# Tuning a minibinder against an anti-sigma factor antagonist

The starting design was a 79-residue minibinder with three helices. Its target was an anti-sigma factor antagonist from Rhodobacterales, possibly a single domain of that protein.

Target sequence: MKLETERHGDLLLVRVQEPRLDAALAIRFKDALRALAAEGTPRVLLDLEQVGFLDSSGLGALVAVMKYLQPARTLELACLSPGVERVFALTHMGRVFTVHETVAAARAGGGEADTAPAPPQSDPGPAPA

Starting binder: SLKEQQEATLQELREILSKVPGDPEDLVAMRKVFLRVYRLIYKEQIAKVEPGDEYMLEQIEMIKKFIEEDEKAIKEAEQ

This is the structural model for those sequences.
């Protein structure tokens, strides 16, 4: 399964580089995201710009990953293609998932982590460890 | 009220989705959960549709195809 990742502070950006989320990919998709989420970021953002199609298996995989990450972490989505957006609108999945128009909007909503100063080295917590 | 009806539908939807299996290899169970989702949406759409509303009729046909696809896939997997 073709995924690219970038960490932006508290957000792990995952670009899905597959044209379809269907039964063939649903099994691998969950395992790939679980491995990536092990980095421990509180937010996981899927960039779905390249995904033009998803079926019940693809939707189910997204819900399964969301449930796996809860309650400590959230699964968020961005850049739904017109075909995927139509499925989300019809099935009310836009009310179930946090969906952003763009990656930039998602990063702005998470706010200061991507634009914040480098992690402080003077934080008293790390010194005693 | 309409807002209250929408919230009730969303609450039922969330309850149905809570039954999505944690194992994505259980494709039959996953499709069965989404059949419940699609049937809920179909019922909602049918209750709203007015004669001549082509957009709503297209949405109803789309959800019917989702139902048929999952029913077929489940039947084939359980044979």
């Amino acid at each position: 399964m073709k995924l690219e990742t970038e960490r932006h502070g508290d957000l792990l950006l995952v670009r899905v580089q597959e044209p379809r989320l269907d039964a063939a990919l649903a099994i691998r998709f969950k395992d790939a995201l679980r491995a990536l989420a092990a980095e421990g970021t509180p937010r996981v953002l899927l960039d779905l710009e390249q995904v033009g199609f998803l079926d019940s298996s693809g939707l189910g995989a997204l819900v399964a990953v969301m449930k796996y990450l809860q309650p400590a972490r959230t699964l968020e989505l961005a850049c739904l293609s017109p075909g995927v957006e139509r499925v989300f609108a019809l099935t009310h999945m836009g009310r179930v998932f946090t969906v952003h128009e763009t990656v930039a909007a998602a990063r702005a909503g998470g706010g200061e982590a991507d634009t914040a100063p480098a992690p402080p080295q003077s934080d008293p917590g790390p010194a005693p460890a | 009220s309409l807002k209250e009806q929408q919230e009730a539908t969303l609450q039922e939807l969330r309850e149905i989705l809570s039954k999505v299996p944690g194992d994505p290899e259980d494709l039959v169970a996953m499709r069965k959960v989404f059949l419940r989702v699609y049937r809920l949406i179909y019922k909602e759409q049918i209750a709203k549709v007015e004669p001549g509303d082509e957009y709503m009729l297209e949405q109803i046909e789309m959800i019917k195809k989702f139902i048929e696809e999952d029913e077929k896939a489940i039947k084939e997997a359980e044979q």

The binder's first helix laid L10, L13 and L17 along the target stretch from H92 to V96, and the following loop reached target I27 and K67. From the second helix, M30 and F34 covered target G60, while Y38 hydrogen-bonded to target S56. The third helix gathered Q59, M62 and I63 around target L90, and its D70 made another hydrogen bond to S56.

All structures and binding effects described here were computed, not measured. Each trial mutated the best design so far and was compared with it.

## Trial 1: V20M+P24I+E25M+D70Y

With V20M+P24I+E25M+D70Y, predicted affinity fell sharply. Binder V20 had rested on target G60 and V63, P24 had grazed target A26, and E25 had leaned on target I27. Crowding in the loop or loss of the D70 hydrogen bond might have been responsible, but the variant could not be placed reliably on the target.

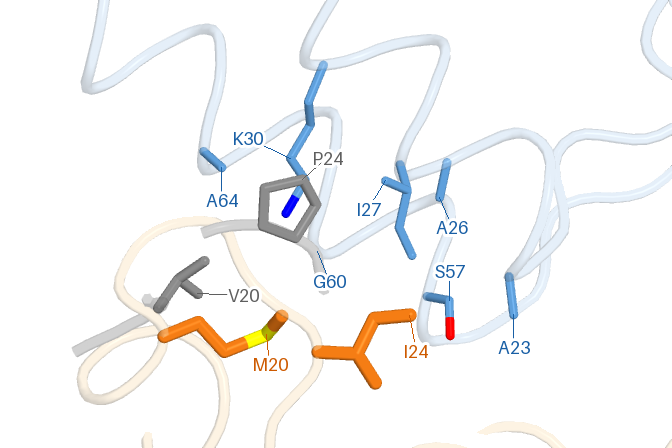
V20M and P24I near target I27, K30, G60 and A64, with old side chains gray, new ones orange and target residues blue. Only one of the repeated predictions is pictured each time, with dashes for its possible hydrogen bonds; the text counts only contacts that most of the models share.

## Trial 2: I41V+I63N

I41V+I63N sent computed binding far down. Binder I41 had spanned target L90, T91 and H92, whereas the shorter valine reached only L90. Binder N63 still met L90, but put a polar amide against a leucine. Both mutations plausibly weakened the nonpolar cover of this patch, despite new contacts from binder V37 and F66.

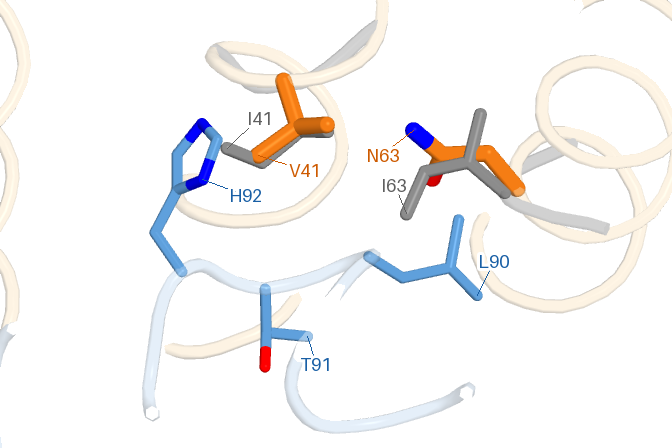
I41V and I63N beside target L90, T91 and H92.

## Trial 3: Y38N

Y38N alone caused a large fall in predicted affinity. The tyrosine had both hydrogen-bonded to target S56 and packed against target T91. No dependable arrangement emerged for the variant, but asparagine was probably too short to do both jobs.

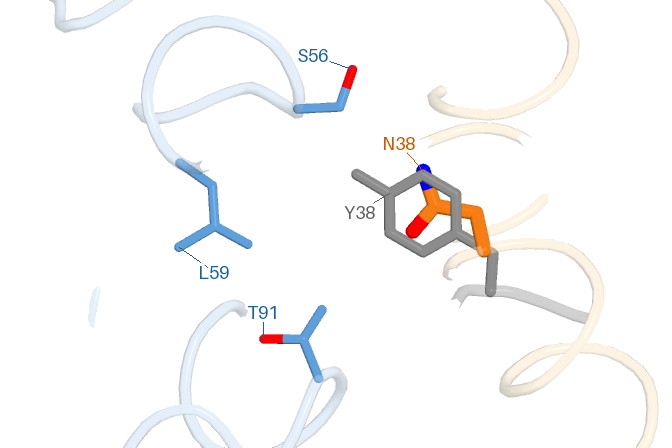
Y38N with target S56, L59 and T91.

## Trial 4: D23S+E44Q

After D23S+E44Q, computed binding went down steeply. Binder D23 had only brushed target K30, while E44 had hydrogen-bonded to target H92. Each mutation removed a negative charge, which may have mattered, though the complex was too uncertain to show how.

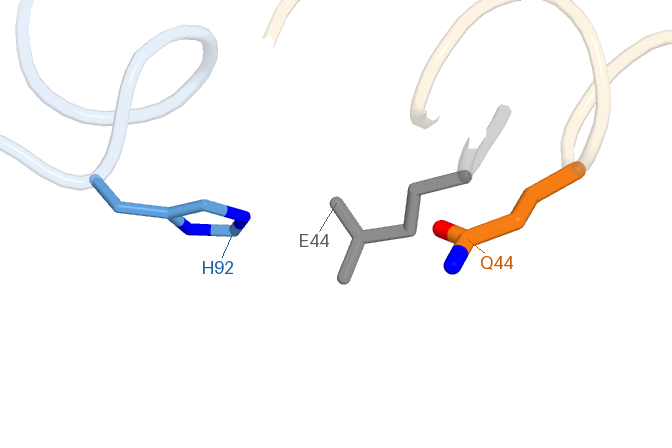
E44Q and target H92, with the variant overlaid on the earlier pose.

## Trial 5: P24I

With P24I by itself, predicted affinity rose, and the mutation was carried forward. The isoleucine lay lightly against target I27, K30 and A64 instead of A26. Binder M30 gained target I27, and F34 gained target V63 and M93, although E25 and I41 each lost a contact. Removing the rigid proline may have let the binder settle better. The fall in trial 1 therefore probably came from the other mutations or their combination.

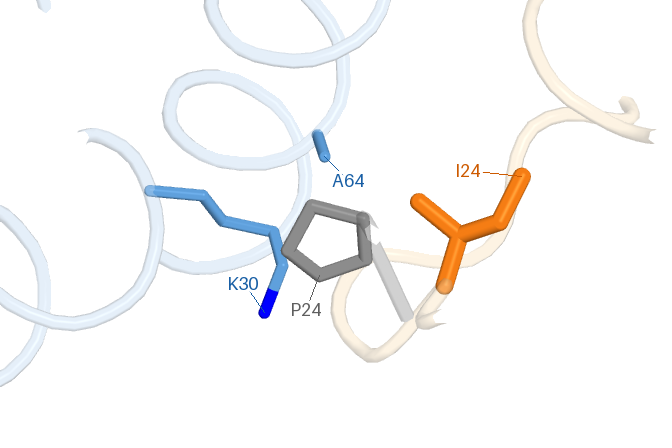
P24I next to target K30 and A64.

## Trial 6: P21I+D26T+E44H+I63L

Computed binding for P21I+D26T+E44H+I63L went far down. Binder P21 and D26 had been marginal neighbors of target A64 and I27, respectively, while E44 had bonded to target H92 and I63 had touched target L90. With the variant's placement unresolved, no single cause could be identified.

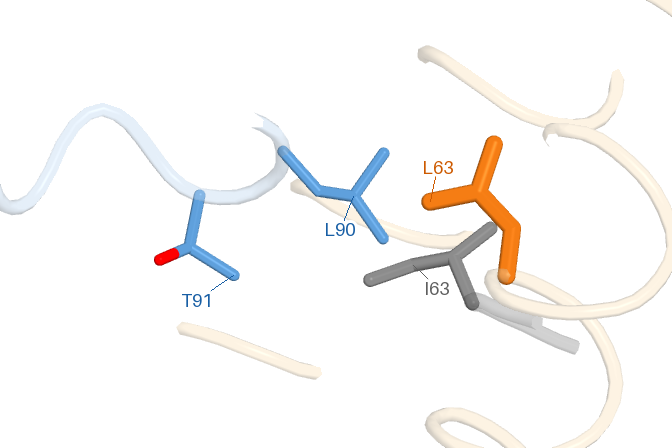
I63L near target L90 and T91, with the variant overlaid on the earlier pose.

## Trial 7: G22E+L27P+R31F+M62E

G22E+L27P+R31F+M62E raised predicted affinity, and all four mutations were kept. Binder E22 preserved the glycine's backbone hydrogen bond to target R34 and added packing against target K67 and Y68. Binder P27 held on to target I27 but let go of A23.

Where binder R31 had only skimmed target A23, D55, S56 and S57, phenylalanine packed against all four, as a flat ring can against small residues. Binder E62 gave up the methionine's contact with target V87, kept L90 and formed a salt bridge with R86. The ring and the charge pair both looked helpful, but their contributions could not be separated.

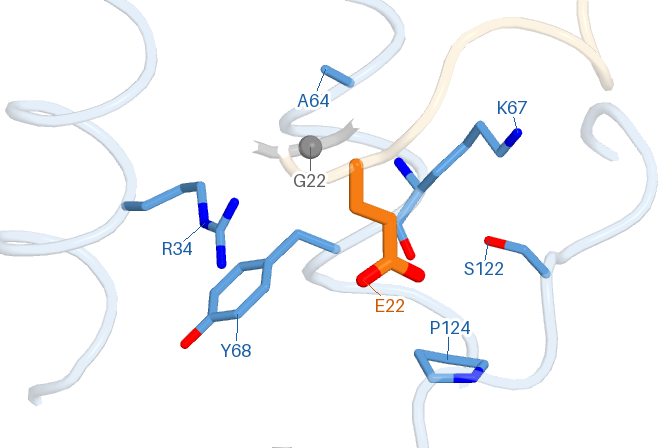
G22E among target R34, A64, K67 and Y68.

## Trial 8: R14W+E22F

Under R14W+E22F, computed binding went down. Binder R14 had scarcely met target R95, whereas tryptophan reached target V96, A118 and P119. Binder F22 packed against target A64, K67 and Y68 but lost the backbone hydrogen bond to R34. The extra aromatic contact apparently did not repay the loss of that bond or of the glutamate's charge.

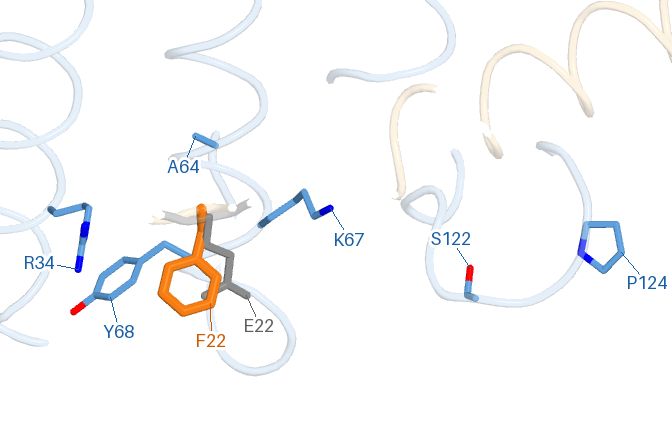
E22F with target R34, A64, K67 and Y68.

## Trial 9: P27I

P27I made predicted affinity fall a long way. The proline had sat against target I27, but its replacement only grazed target A23 and S57. Binder V20 also lost target A64, and E22 lost its bond to target R34. Since leucine had served here earlier, isoleucine's branching close to the backbone may have been the problem, disturbing the adjoining loop.

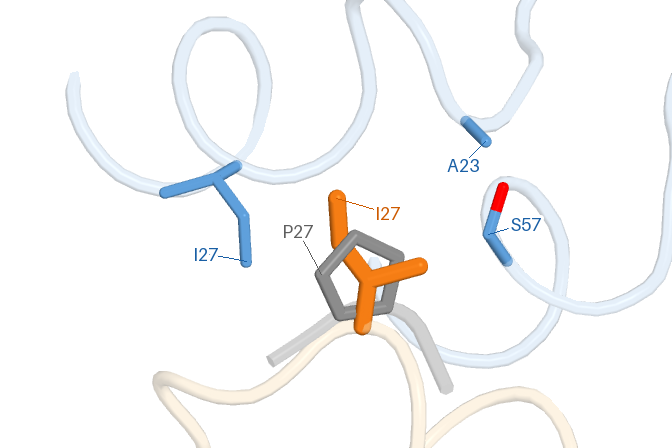
Binder mutation P27I near target A23, I27 and S57.

## Trial 10: V20T+E22L

For V20T+E22L, computed binding went down heavily. Threonine kept the backbone hydrogen bond to target K67 but lost the valine's packing on target V63 and A64. Binder L22 took over those two contacts, abandoning target R34, K67 and Y68, and binder I24 lost its backbone bond to target K30. The loop seemed to have rearranged at the expense of its anchors.

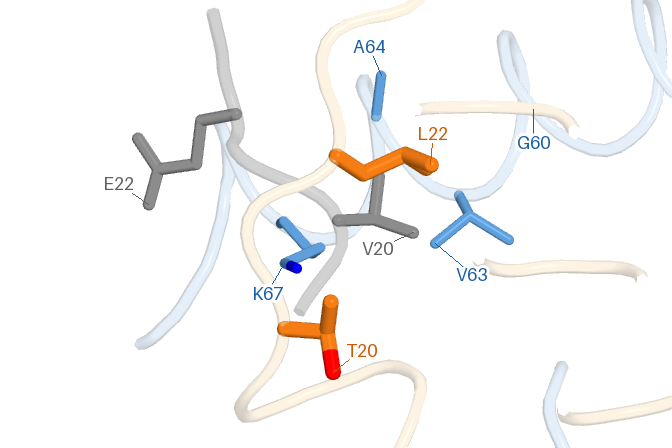
V20T and E22L with target G60, V63, A64 and K67.

## Trial 11: L10I+R14K

Predicted affinity with L10I+R14K rose, making this the best design so far. Binder I10 packed against target H92 and R95 as leucine had, and L13 picked up H92. Binder K14 hydrogen-bonded to the backbone of target R95, which the arginine had hardly reached. Lysine's compact amino group may have suited that spot better, although neither mutation was tested alone.

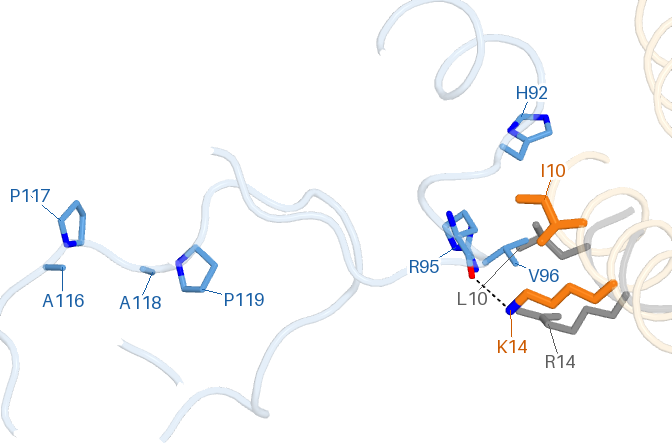
L10I and R14K near target H92, R95 and V96.

## Trial 12: L2N+Q59K

L2N+Q59K left computed binding essentially unchanged, and the pair was not adopted. Binder position 2 had no lasting target contact in either form. Binder K59 lay against target L90 as glutamine had, presumably because both offer a similar aliphatic stem.

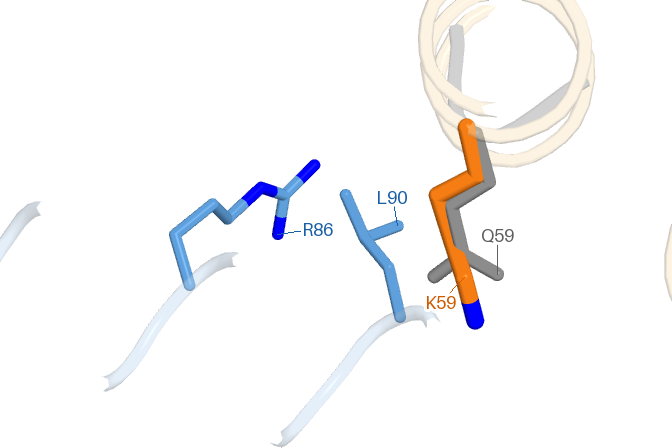
Q59K beside target R86 and L90.

## Trial 13: Q6T+E22I+I63L+F66N

With Q6T+E22I+I63L+F66N, predicted affinity fell markedly. Binder I22 and L63 retained their predecessors' contacts, but T6 drew back from target H92. Binder F66 had covered target L90 and T91, while asparagine only brushed L90. Losing that ring was a plausible cause, though not an isolated one.

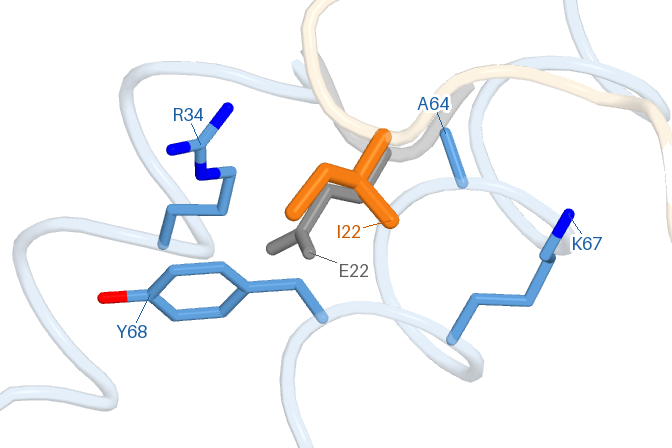
E22I with target R34, A64, K67 and Y68.

## Trial 14: E7G+I24V+F31M+Y38Q

Computed binding after E7G+I24V+F31M+Y38Q went far down. Glycine removed binder E7's salt bridge with target R95, and V24 touched target K30 without the earlier backbone bond. Of the phenylalanine's partners, binder M31 kept only target S56. Binder Q38 still hydrogen-bonded to S56 but no longer reached target T91, suggesting that the bond alone could not preserve this interface.

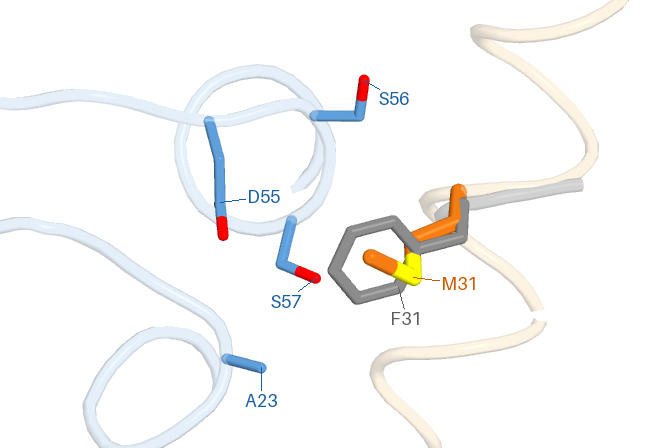
F31M against target A23, D55, S56 and S57.

## Trial 15: Q6E

Q6E held predicted affinity about level and was set aside. The glutamine had packed against target H92, whereas glutamate made only glancing contact. This edge of the interface appeared to matter little.

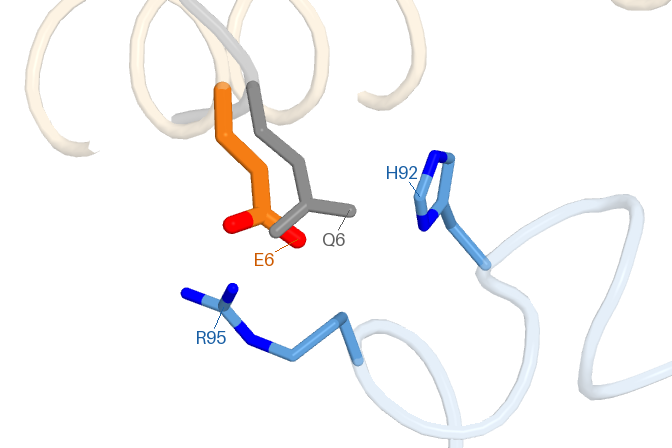
Q6E near target H92 and R95.

## Trial 16: E7I+I10H+I41V+F66L

E7I+I10H+I41V+F66L drove computed binding sharply down. Binder I7 and L66 had no stable target contact, costing the salt bridge to target R95 and the ring's packing on target L90 and T91. Binder H10 and V41 made only light contacts, and K14 lost its hydrogen bond. The grip on this whole target stretch seemed to have loosened.

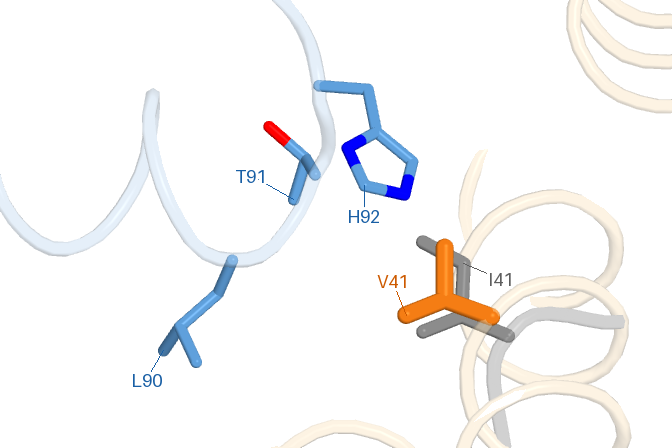
I41V beside target L90, T91 and H92.

## Trial 17: L13F+D26E+I63T+D70H

A steep fall in predicted affinity followed L13F+D26E+I63T+D70H. The bulkier binder F13 touched target T91 and H92 but left M93, and the smaller T63 nearly lost target L90. Binder E26 stayed peripheral, while H70 retained a hydrogen bond to target S56. Binder I24, E25 and M30 also lost contacts around target I27 and K30, hinting at a wider shift.

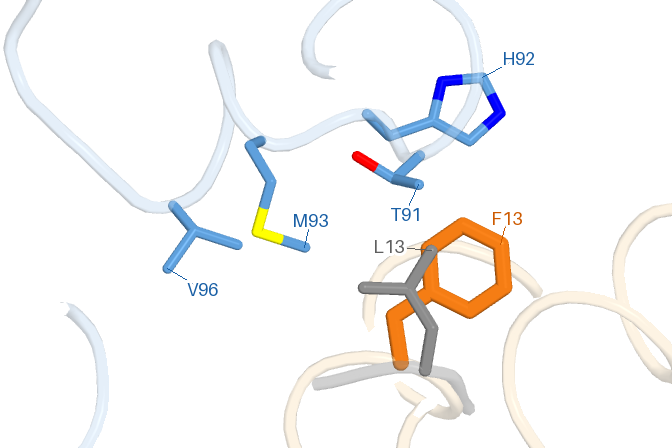
L13F among target T91, H92, M93 and V96.

## Trial 18: S18H+E22K+I41V+D70K

With S18H+E22K+I41V+D70K, computed binding went down greatly. Binder H18 kept the backbone bond to target K67. Binder K22 lost target Y68 and placed a positive charge near target R34 and K67, where repulsion was plausible. Binder V41 traded target T91 and H92 for L90, and K70 made no bond to target S56. Any of these could have contributed.

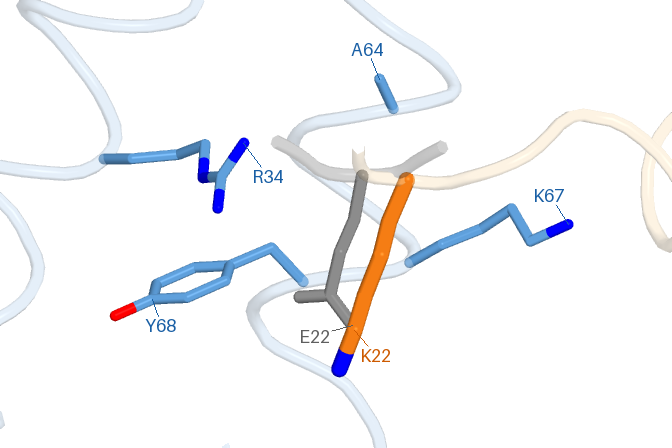
E22K with target R34, A64, K67 and Y68.

## The resulting design

The best design overall came from trial 11 and carried L10I+R14K+G22E+P24I+L27P+R31F+M62E. Its predicted affinity had risen far above that of the start, and its interface was modelled with confidence.

Final binder: SLKEQQEATIQELKEILSKVPEDIEDPVAMFKVFLRVYRLIYKEQIAKVEPGDEYMLEQIEEIKKFIEEDEKAIKEAEQ

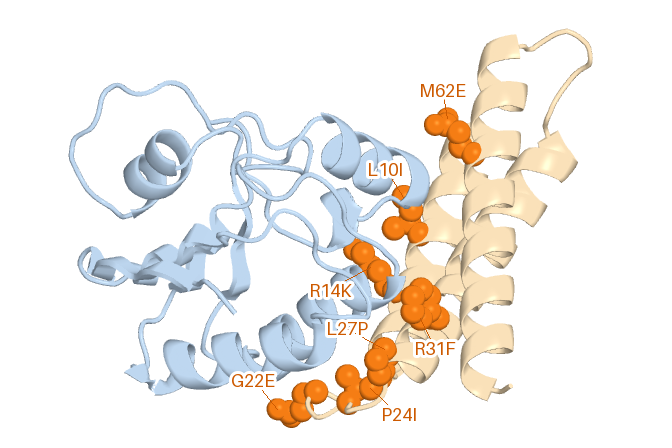
The whole final complex, with the target pale blue, the binder pale orange and side chains that differ from the start as orange spheres.

## What this target wants from a binder

The predictions favored nonpolar cover over the target stretch from L90 to V96, supplied by aliphatic binder residues at 10, 13, 17, 41 and 63 and phenylalanine at 66. Around target S56 and G60, they favored binder M30 and aromatic rings at 31, 34 and 38, with Y38 providing both packing and a hydrogen bond.

Polar contacts framed these patches. Binder E7 paired with target R95, E62 with target R86 and E25 with target K30, while K14 bonded to the backbone of R95 and D70 to target S56. In the loop and just beyond it, the preferred set was V20, E22, I24 and P27, with backbone hydrogen bonds to target K67, R34 and K30. Binder positions 2, 6 and 59 tolerated some polar alternatives.

The clearest mutations to avoid, each tested alone, were Y38N and P27I. The predictions also disfavored designs that shrank binder I41 or F66, made position 63 polar, or replaced E7, E22 or D70, although those mutations always came with others.